Design review of a nanobody against a probable Fe(2+)-trafficking protein from a SAR86 cluster bacterium

Target sequence: MQIILCKKYQEELPSLDAPPLPGEKGMHIFKNYSKKAWEAWIDLQTMLINENHLDLSDKSNRKWLNKQMGFFLDNKDYQRPSGYIPE

Starting nanobody (VHH) sequence: QVQLQESGGGSVQPGGSLTLSCAASGYTIKYLAVGWFRQAPGKENEGVAAISPIGGITTYADSVKGRFTISRDNAKDTVYLRMNSLKPEDTAIYYCASAQILVGFKGGPDYWGQGTQVTVSS

Here is the predicted structure of the unmutated complex.
């Protein structure tokens, strides 16, 4: 674990211990976003899947979810589930 | 490229126990849903057990409820399948697989291991 400049929060925060996904996407997240940012995304992802009843065997739903991840990490407009309170 | 590895397979008599392990190389599976799937000769792949990201929620196929337990140790970055009261019908290649989330056994796991053989015979 290292202290990195988290691109989401624009502050020095603890990194993840390892890439959270395989491949280049996982390495990009590992290098650029804090553990705090990633864990916040995991919470949001669960809410989005549940509220939208996403069938993840459908590739378009996986693509949509990946877009929401990018928007969330980059502080752009993303779909917010009912009762979600951003940190 | 295979980035998950199963271990702990083997041969056991009916009624015996085995514990399978699943670990990733080059990334952490802590934030991924992980499932165990099995394929017996001549049969389709079927879901056995799944555990949510972080580890709060588990799901089991009816055929293994009460006999199998899925768990995760996030400090070791490893997922386990403890198999008790094994039956000849449990003979199969067991695969560890991960995905962002599994709803039951649906959601299409994205990353698969190579499999480990479990054989239950007298």
């Amino acid at each position: 674990m290292q202290i990195i400049l988290c691109k989401k929060y624009q502050e020095e925060l603890p990194s993840l211990d390892a890439p959270p996904l395989p491949g280049e996407k996982g390495m990009h997240i590992f290098k650029n976003y804090s553990k705090k940012a990633w864990e916040a995304w995991i919470d949001l992802q669960t809410m989005l899947i549940n509220e939208n009843h996403l069938d993840l065997s459908d590739k378009s739903n996986r693509k949509w979810l990946n877009k929401q991840m990018g928007f969330f990490l980059d502080n752009k407009d993303y779909q917010r589930p009912s009762g979600y309170i951003p940190e | 490229q295979v980035q998950l590895q199963e271990s702990g397979g083997g041969s056991v008599q009916p009624g015996g126990s085995l514990t399978l392990s699943c670990a990733a190389s080059g990334y952490t599976i802590k934030y991924l849903a992980v499932g165990w799937f099995r394929q017996a000769p001549g049969k389709e792949n079927e879901g056995v057990a799944a555990i949510s990201p972080i580890g709060g929620i588990t799901t089991y196929a009816d055929s293994v409820k009460g006999r199998f337990t899925i768990s995760r140790d996030n400090a070791k970055d490893t997922v386990y399948l403890r198999m008790n009261s094994l039956k000849p019908e449990d003979t199969a290649i067991y695969y560890c697989a991960s995905a962002q989330i599994l709803v039951g056994f649906k959601g299409g796991p994205d990353y698969w291991g190579q499999g480990t053989q479990v054989t239950v015979s007298s």

The site on the target combined loop residues L16, A18 to G23, L56 and S57 with helical residues K35, W38, E39, I42, Q45, R62, L65 and N66. The nanobody faced it with CDR1 and CDR3. Numbering is sequential along each chain and follows no antibody scheme. All structures and binding outcomes here were computed, and none was measured. Each step was made on the baseline, meaning the best design up to that point, and was compared with it.

The first step was Y31F in CDR1. The tyrosine lay against target L16, W38, E39 and I42 and hydrogen-bonded to E39. Predicted binding was reduced, and the change was dropped. Phenylalanine kept the same packing but had no hydroxyl to offer E39, so the lost hydrogen bond was the likely cost. Binder K30 also moved away from the like charge of target K35, evidently without compensating.

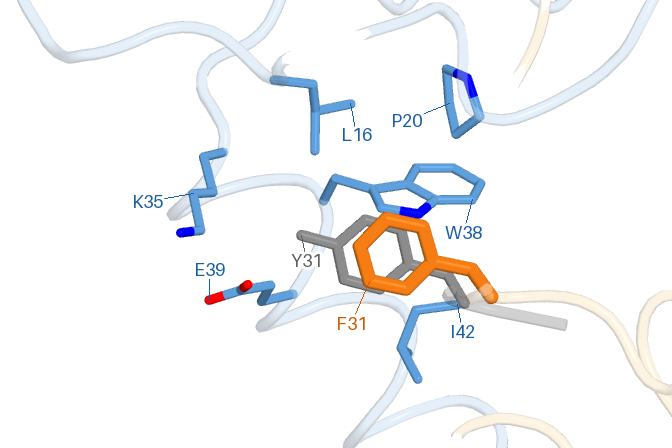
Y31F among target L16, W38, E39 and I42, with the old side chain in gray, the new one in orange and target residues in blue. Dashes in these pictures mark polar contacts in a single prediction; a bond that most other predictions lack is treated as absent in the text.

Step 2 combined L32K+D110Y. In CDR1, L32 rested on target L21, while D110 in CDR3 only grazed target R62. Predicted affinity decreased sharply, and neither change was kept. The variant could not be placed reliably on the target. A charged lysine would be a poor partner for a leucine, but the loss could not be assigned to either change alone.

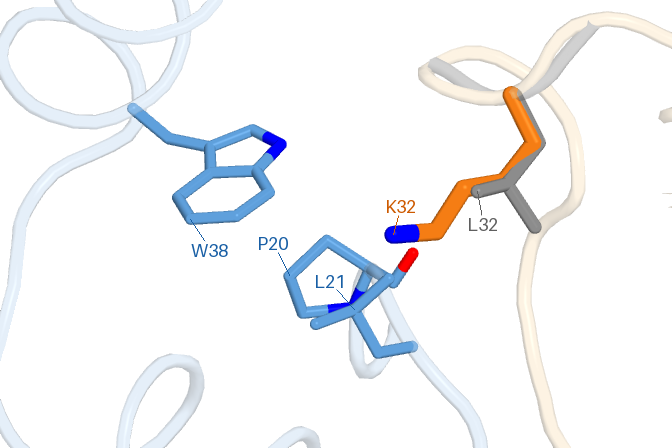
L32K near target P20, L21 and W38, with the variant laid onto the earlier design's pose.

Step 3 made G108F, at a CDR3 glycine with no consistent target contact. Predicted binding was essentially unchanged, so the baseline stood. The phenylalanine found no steady partner either, which suggested room for bulk here but little for it to touch. Binder L32 lost its contact with target L21 at no apparent cost.

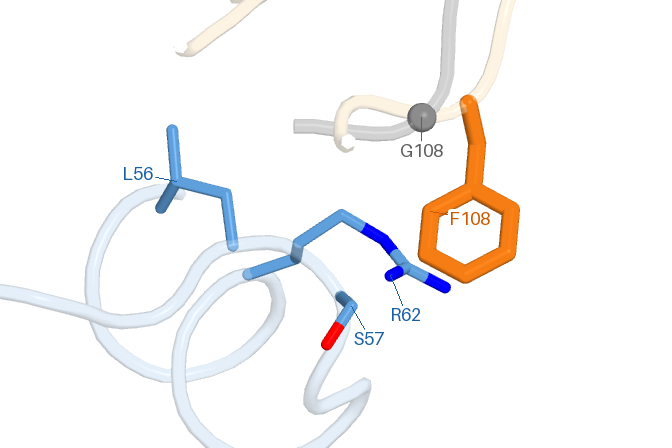
G108F with target L56, S57 and R62.

In step 4, L32P replaced the leucine that lay against target L21. The predicted effect was strongly negative, and leucine stayed. No dependable binding arrangement emerged. Proline shortens the side chain, restricts the backbone and removes its NH, any of which could have disturbed CDR1 right beside Y31.

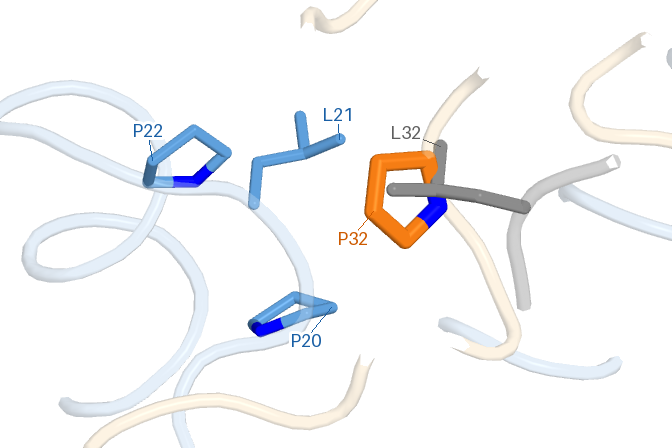
L32P beside target P20, L21 and P22.

Step 5 tried T28P in CDR1. The threonine touched target A18, and its main chain hydrogen-bonded to that of target P19. Predicted binding was greatly reduced, and the change was discarded. The placement on the target became uncertain. Target P19 can only accept a backbone hydrogen bond, and a proline at binder position 28 has no NH to donate, so this link was probably broken.

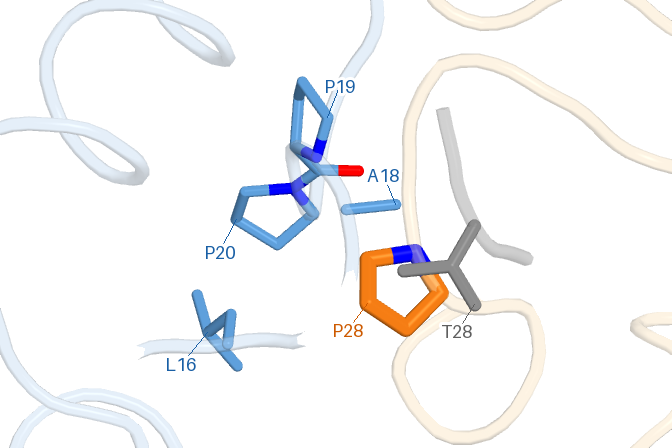
T28P near target A18, P19 and P20, with the variant laid onto the earlier design's pose.

G26S followed in step 6, at a CDR1 glycine that just brushed target P19. Predicted affinity stayed about level, and glycine was retained. Serine made the same marginal contact, as might be expected of a small substitution at the rim of the interface.

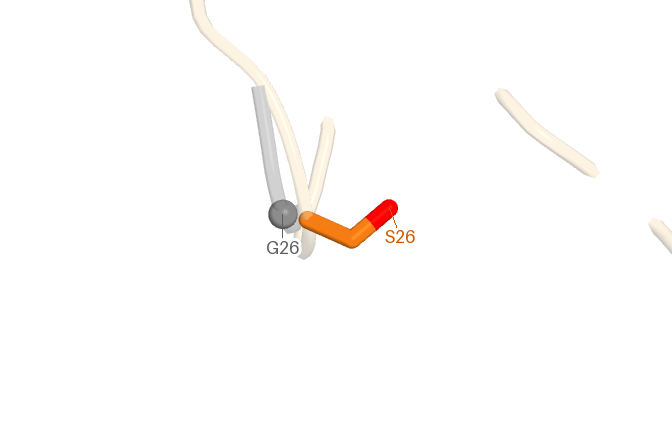
G26S, with no target residue close enough to be drawn.

Step 7 changed neighbouring CDR1 residues with Y27L+T28L. The Y27 ring covered target P19, L21 and P22, and T28 met target A18 and the P19 backbone. There was a large decrease in predicted affinity, and the pair was set aside. The complex had no well-defined arrangement. Aromatic rings pack well against prolines, so losing the tyrosine may have mattered, but so may enlarging the threonine.

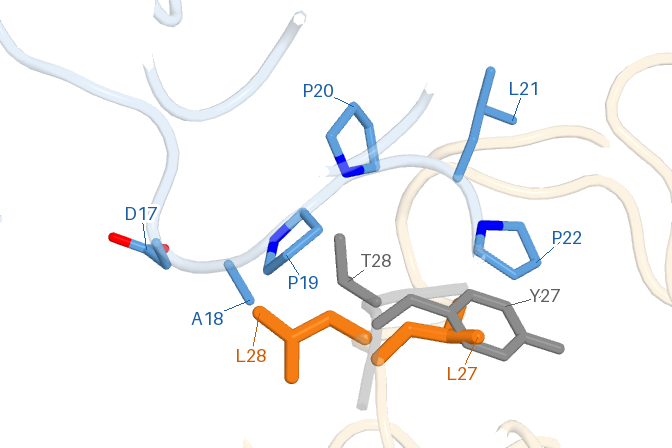
Y27L+T28L along target A18, P19, L21 and P22.

Step 8 paired T28W+G107S. Besides altering the threonine at target A18 and P19, it replaced a CDR3 glycine that lightly touched target L56, S57 and R62. The predicted effect was heavily negative, and the baseline held. Again the nanobody could not be placed with confidence. Tryptophan retains a backbone NH, so a missing donor could not explain every loss involving position 28. Crowding there was plausible, as was strain from replacing the glycine.

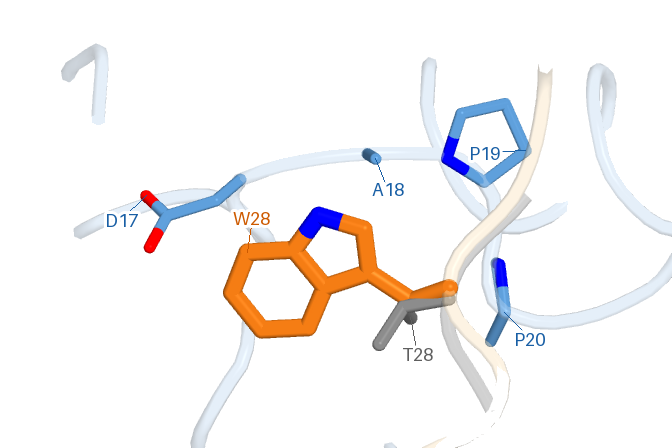
T28W beside target D17, A18, P19 and P20.

Step 9 made I101F in CDR3, where the isoleucine sat against target I49 and L56. Predicted binding was improved, and this design became the baseline. Phenylalanine kept L56, left I49 and reached target Q45, R62, L65 and N66, while binder Q100 gained a hydrogen bond to N66. The longer side chain appeared to seat CDR3 better against the helix carrying L65.

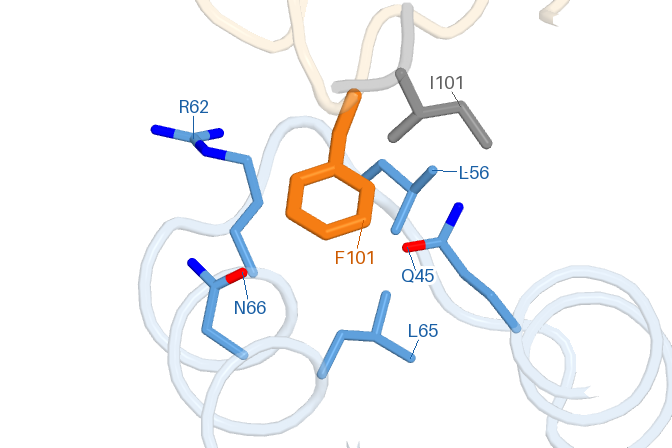
I101F among target Q45, L56, R62, L65 and N66, with the old binder laid onto the new pose.

Step 10 introduced L32W in place of the leucine next to target L21. Predicted affinity decreased steeply, and the change was not adopted. No reliable complex was obtained, leaving no contacts to interpret. The large indole may have been hard to accommodate without disturbing the rest of CDR1.

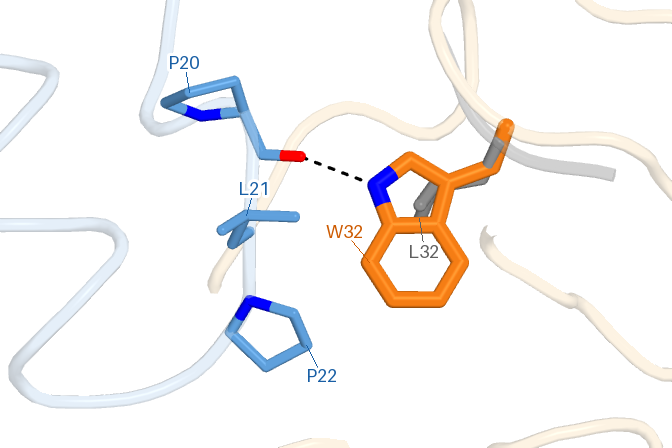
L32W beside target P20, L21 and P22.

In step 11, F101Q replaced the ring that contacted target Q45, L56, R62, L65 and N66. Predicted binding was about the same, and phenylalanine remained in the baseline. Glutamine lay against Q45, L56 and L65 and hydrogen-bonded to Q45, and binder Q100 added a backbone hydrogen bond to that same residue. An aromatic ring was therefore not essential. Polar bonds seemingly made up for lost packing, with the reach to L65 preserved.

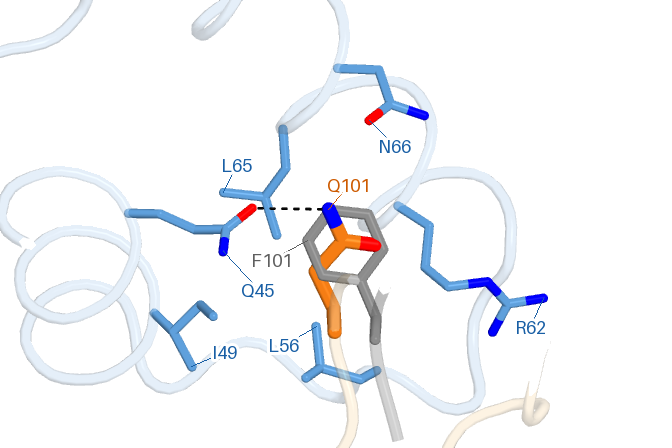
F101Q among target Q45, L56, R62, L65 and N66.

Step 12 made Y31V. In this baseline the tyrosine touched target L16, P20, W38, E39 and I42 and still hydrogen-bonded to E39. Predicted binding was severely reduced, so tyrosine stayed. The variant had no trustworthy placement. Valine lacks both the ring and the hydroxyl, and its greater cost compared with phenylalanine suggested that the ring anchored CDR1 while the hydrogen bond added to its hold.

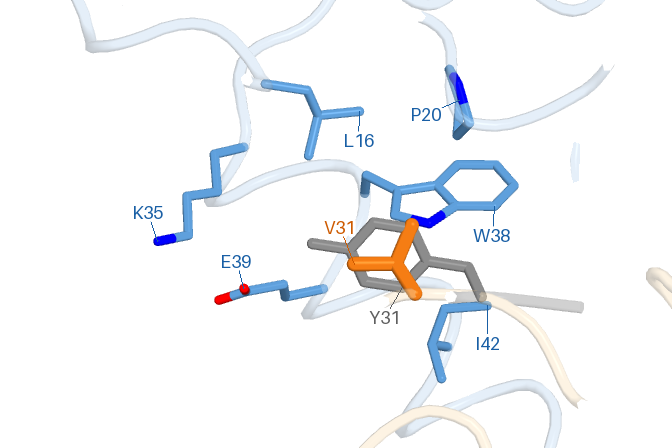
Y31V among target L16, P20, W38, E39 and I42.

Step 13 tested L32Y, again at the leucine adjoining target L21. The predicted effect was markedly negative, and the change was dropped. The nanobody's position on the target was left unresolved. Together with the tryptophan result, this suggested that the position tolerated large aromatic side chains poorly.

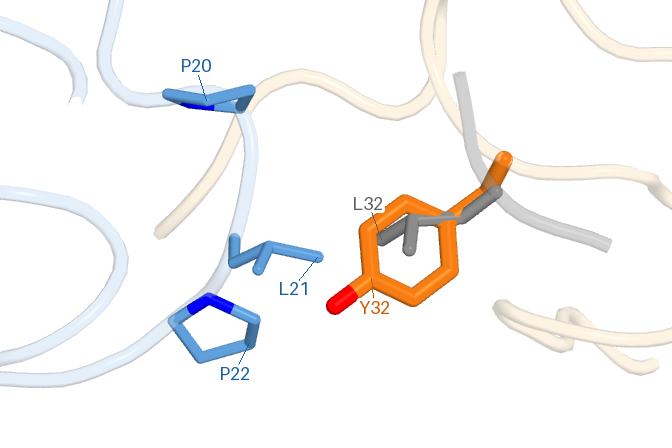
L32Y beside target P20, L21 and P22.

Step 14 combined L102F+G108F in CDR3, where neither original residue had a steady contact with the target. Predicted affinity increased, and both changes joined I101F in the baseline. F102 only skimmed target L56 and F108 had no consistent partner, so their contacts did not explain the gain. An effect on the shape of CDR3 was possible. G108F had been neutral alone, but on an earlier baseline, and L102F was never tested alone, so the credit belonged to the pair.

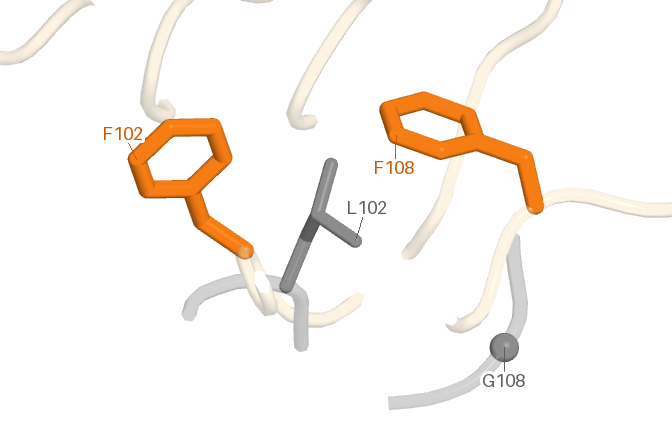
L102F+G108F, with no target residue close enough to be drawn.

Step 15 moved to CDR2 with I54L+G55K, at residues that did not regularly touch the target. Predicted binding was much reduced, and neither change was carried forward. L54 reached target I42, while K55 found no stable partner. In CDR3, Q100 gained a hydrogen bond to target K25 and F101 touched target Q45 and N66, but V103 lost target S57. These mostly added contacts did not account for the loss, which may have come from altering the CDR2 loop itself.

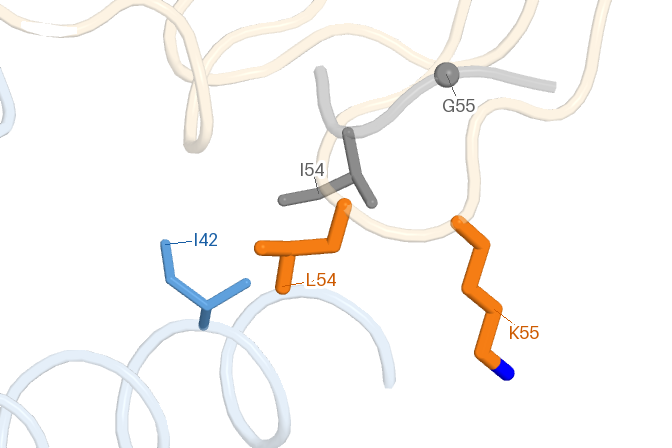
I54L+G55K near target I42.

Step 16 joined L32W+G55K. By now L32 made only glancing contact with target P20, L21 and P22, and G55 had no steady contact. Predicted affinity decreased by a wide margin, and the baseline was kept. W32 lay on L21 and P22 and hydrogen-bonded to the P20 backbone, and K55 formed a salt bridge with target D43. The nanobody shifted, however. Binder Y31 gained target A18 and a hydrogen bond to the D17 backbone, and binder I54 met target E39, but Y27 came off P19, L21 and P22. The new interactions apparently did not repay that displacement.

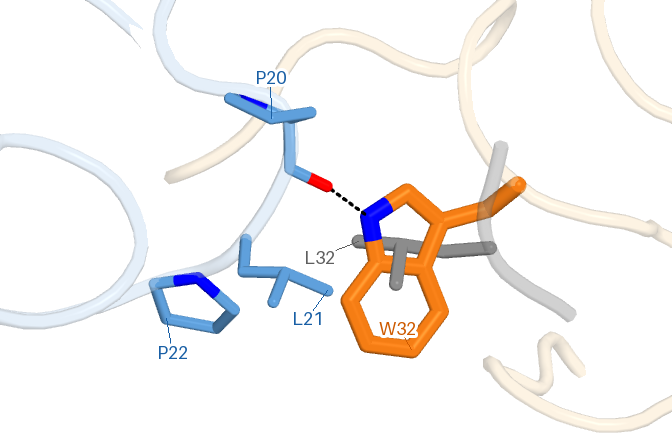
L32W beside target P20, L21 and P22.

Step 17 made L32W alone on the same baseline, replacing the leucine that lightly touched target P20, L21 and P22. The predicted effect was again strongly negative, and leucine stayed. W32 made the same contacts as in step 16. Binder K30 gained a salt bridge with target E39, F101 touched target Q45 and Y111 touched target P22, while Y31 lost target P20 and V103 lost target S57. Tryptophan was thus enough for a large loss without G55K. The contacts gave no clear reason, although its bulk may have unsettled the fit around Y31.

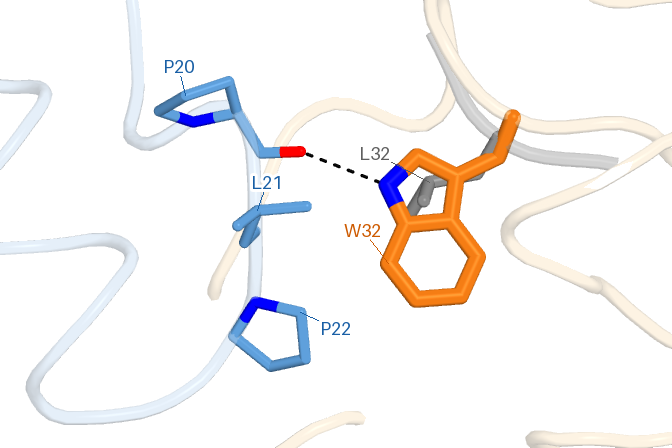
L32W as a single change, with target P20, L21 and P22.

In step 18, L32G removed the side chain that skirted target P20, L21 and P22. Predicted binding was reduced, and the change was not kept. Glycine had no steady target contact. Since removal cost less than proline or the large aromatics had, leucine probably contributed modest packing or support for CDR1 while fitting a restricted space.

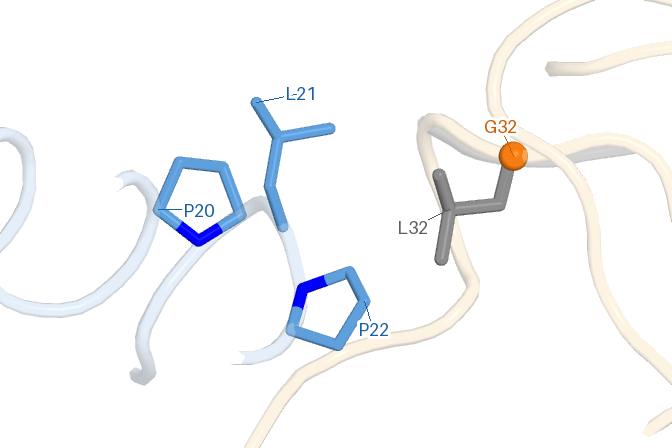
L32G beside target P20, L21 and P22.

Step 19 made F101M, where the ring now rested on target L56, R62 and L65. Predicted affinity decreased, and phenylalanine was retained. Methionine settled against target I49 and L56, as the original isoleucine had. Elsewhere, binder L32 and Y111 gained packing on target L21 and P22, respectively. Phenylalanine and glutamine both reached L65, whereas isoleucine and methionine did not, so where this side chain sat seemed to matter more than how hydrophobic it was.

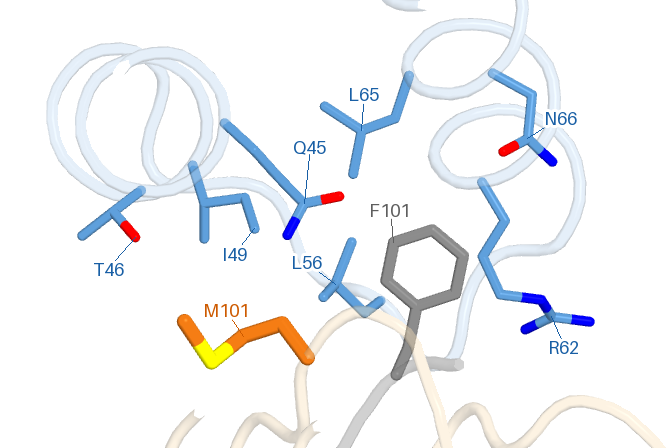
F101M among target I49, L56, R62 and L65.

The best design overall came from step 14 and carried I101F+L102F+G108F. Its predicted binding was greatly improved over the start, although the modelled interface was only moderately confident.

Final nanobody sequence: QVQLQESGGGSVQPGGSLTLSCAASGYTIKYLAVGWFRQAPGKENEGVAAISPIGGITTYADSVKGRFTISRDNAKDTVYLRMNSLKPEDTAIYYCASAQFFVGFKGFPDYWGQGTQVTVSS

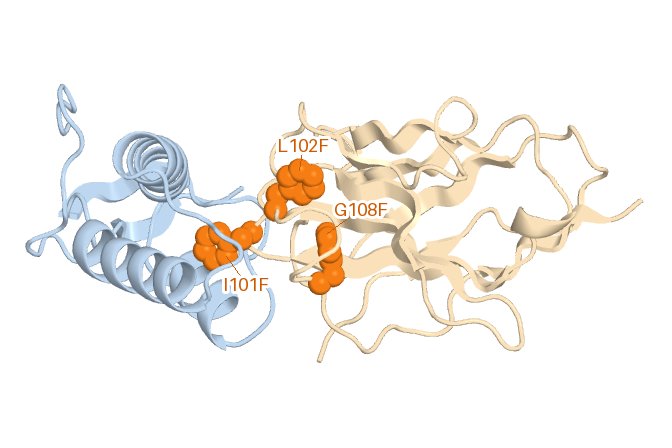
The whole final complex, with the target in pale blue, the binder in pale orange and the side chains that differ from the start as orange spheres.

For this target, the predictions favored keeping CDR1 as it began. Position 31 did best as tyrosine, with its ring against target L16, P20 and W38 and its hydroxyl bonded to E39. Y27 covered the target's proline-rich loop at P19, L21 and P22, though it was never changed alone. Position 28 was best left as threonine, with a backbone NH available to target P19. Position 32 favored leucine, a medium-sized aliphatic side chain, over every replacement tried.

In CDR3, the predictions favored a side chain at 101 that reached target L56 and L65, either phenylalanine or, about equally where tested, glutamine bonded to Q45. On either side, binder Q100 touched target L21 and hydrogen-bonded to N66, and binder V103 lay on target L56 and S57, but neither was varied. Phenylalanines at 102 and 108 were favored together despite making little direct contact.

The predictions argued against proline at 28 or 32, large aromatics or glycine at 32, loss of the hydroxyl or ring at 31, and isoleucine or methionine at 101. They also disfavored the combinations that enlarged T28 or placed lysine at 32 or 55. New hydrogen bonds and salt bridges repeatedly accompanied reduced predicted binding, so an added contact was not in itself a sign of a better design.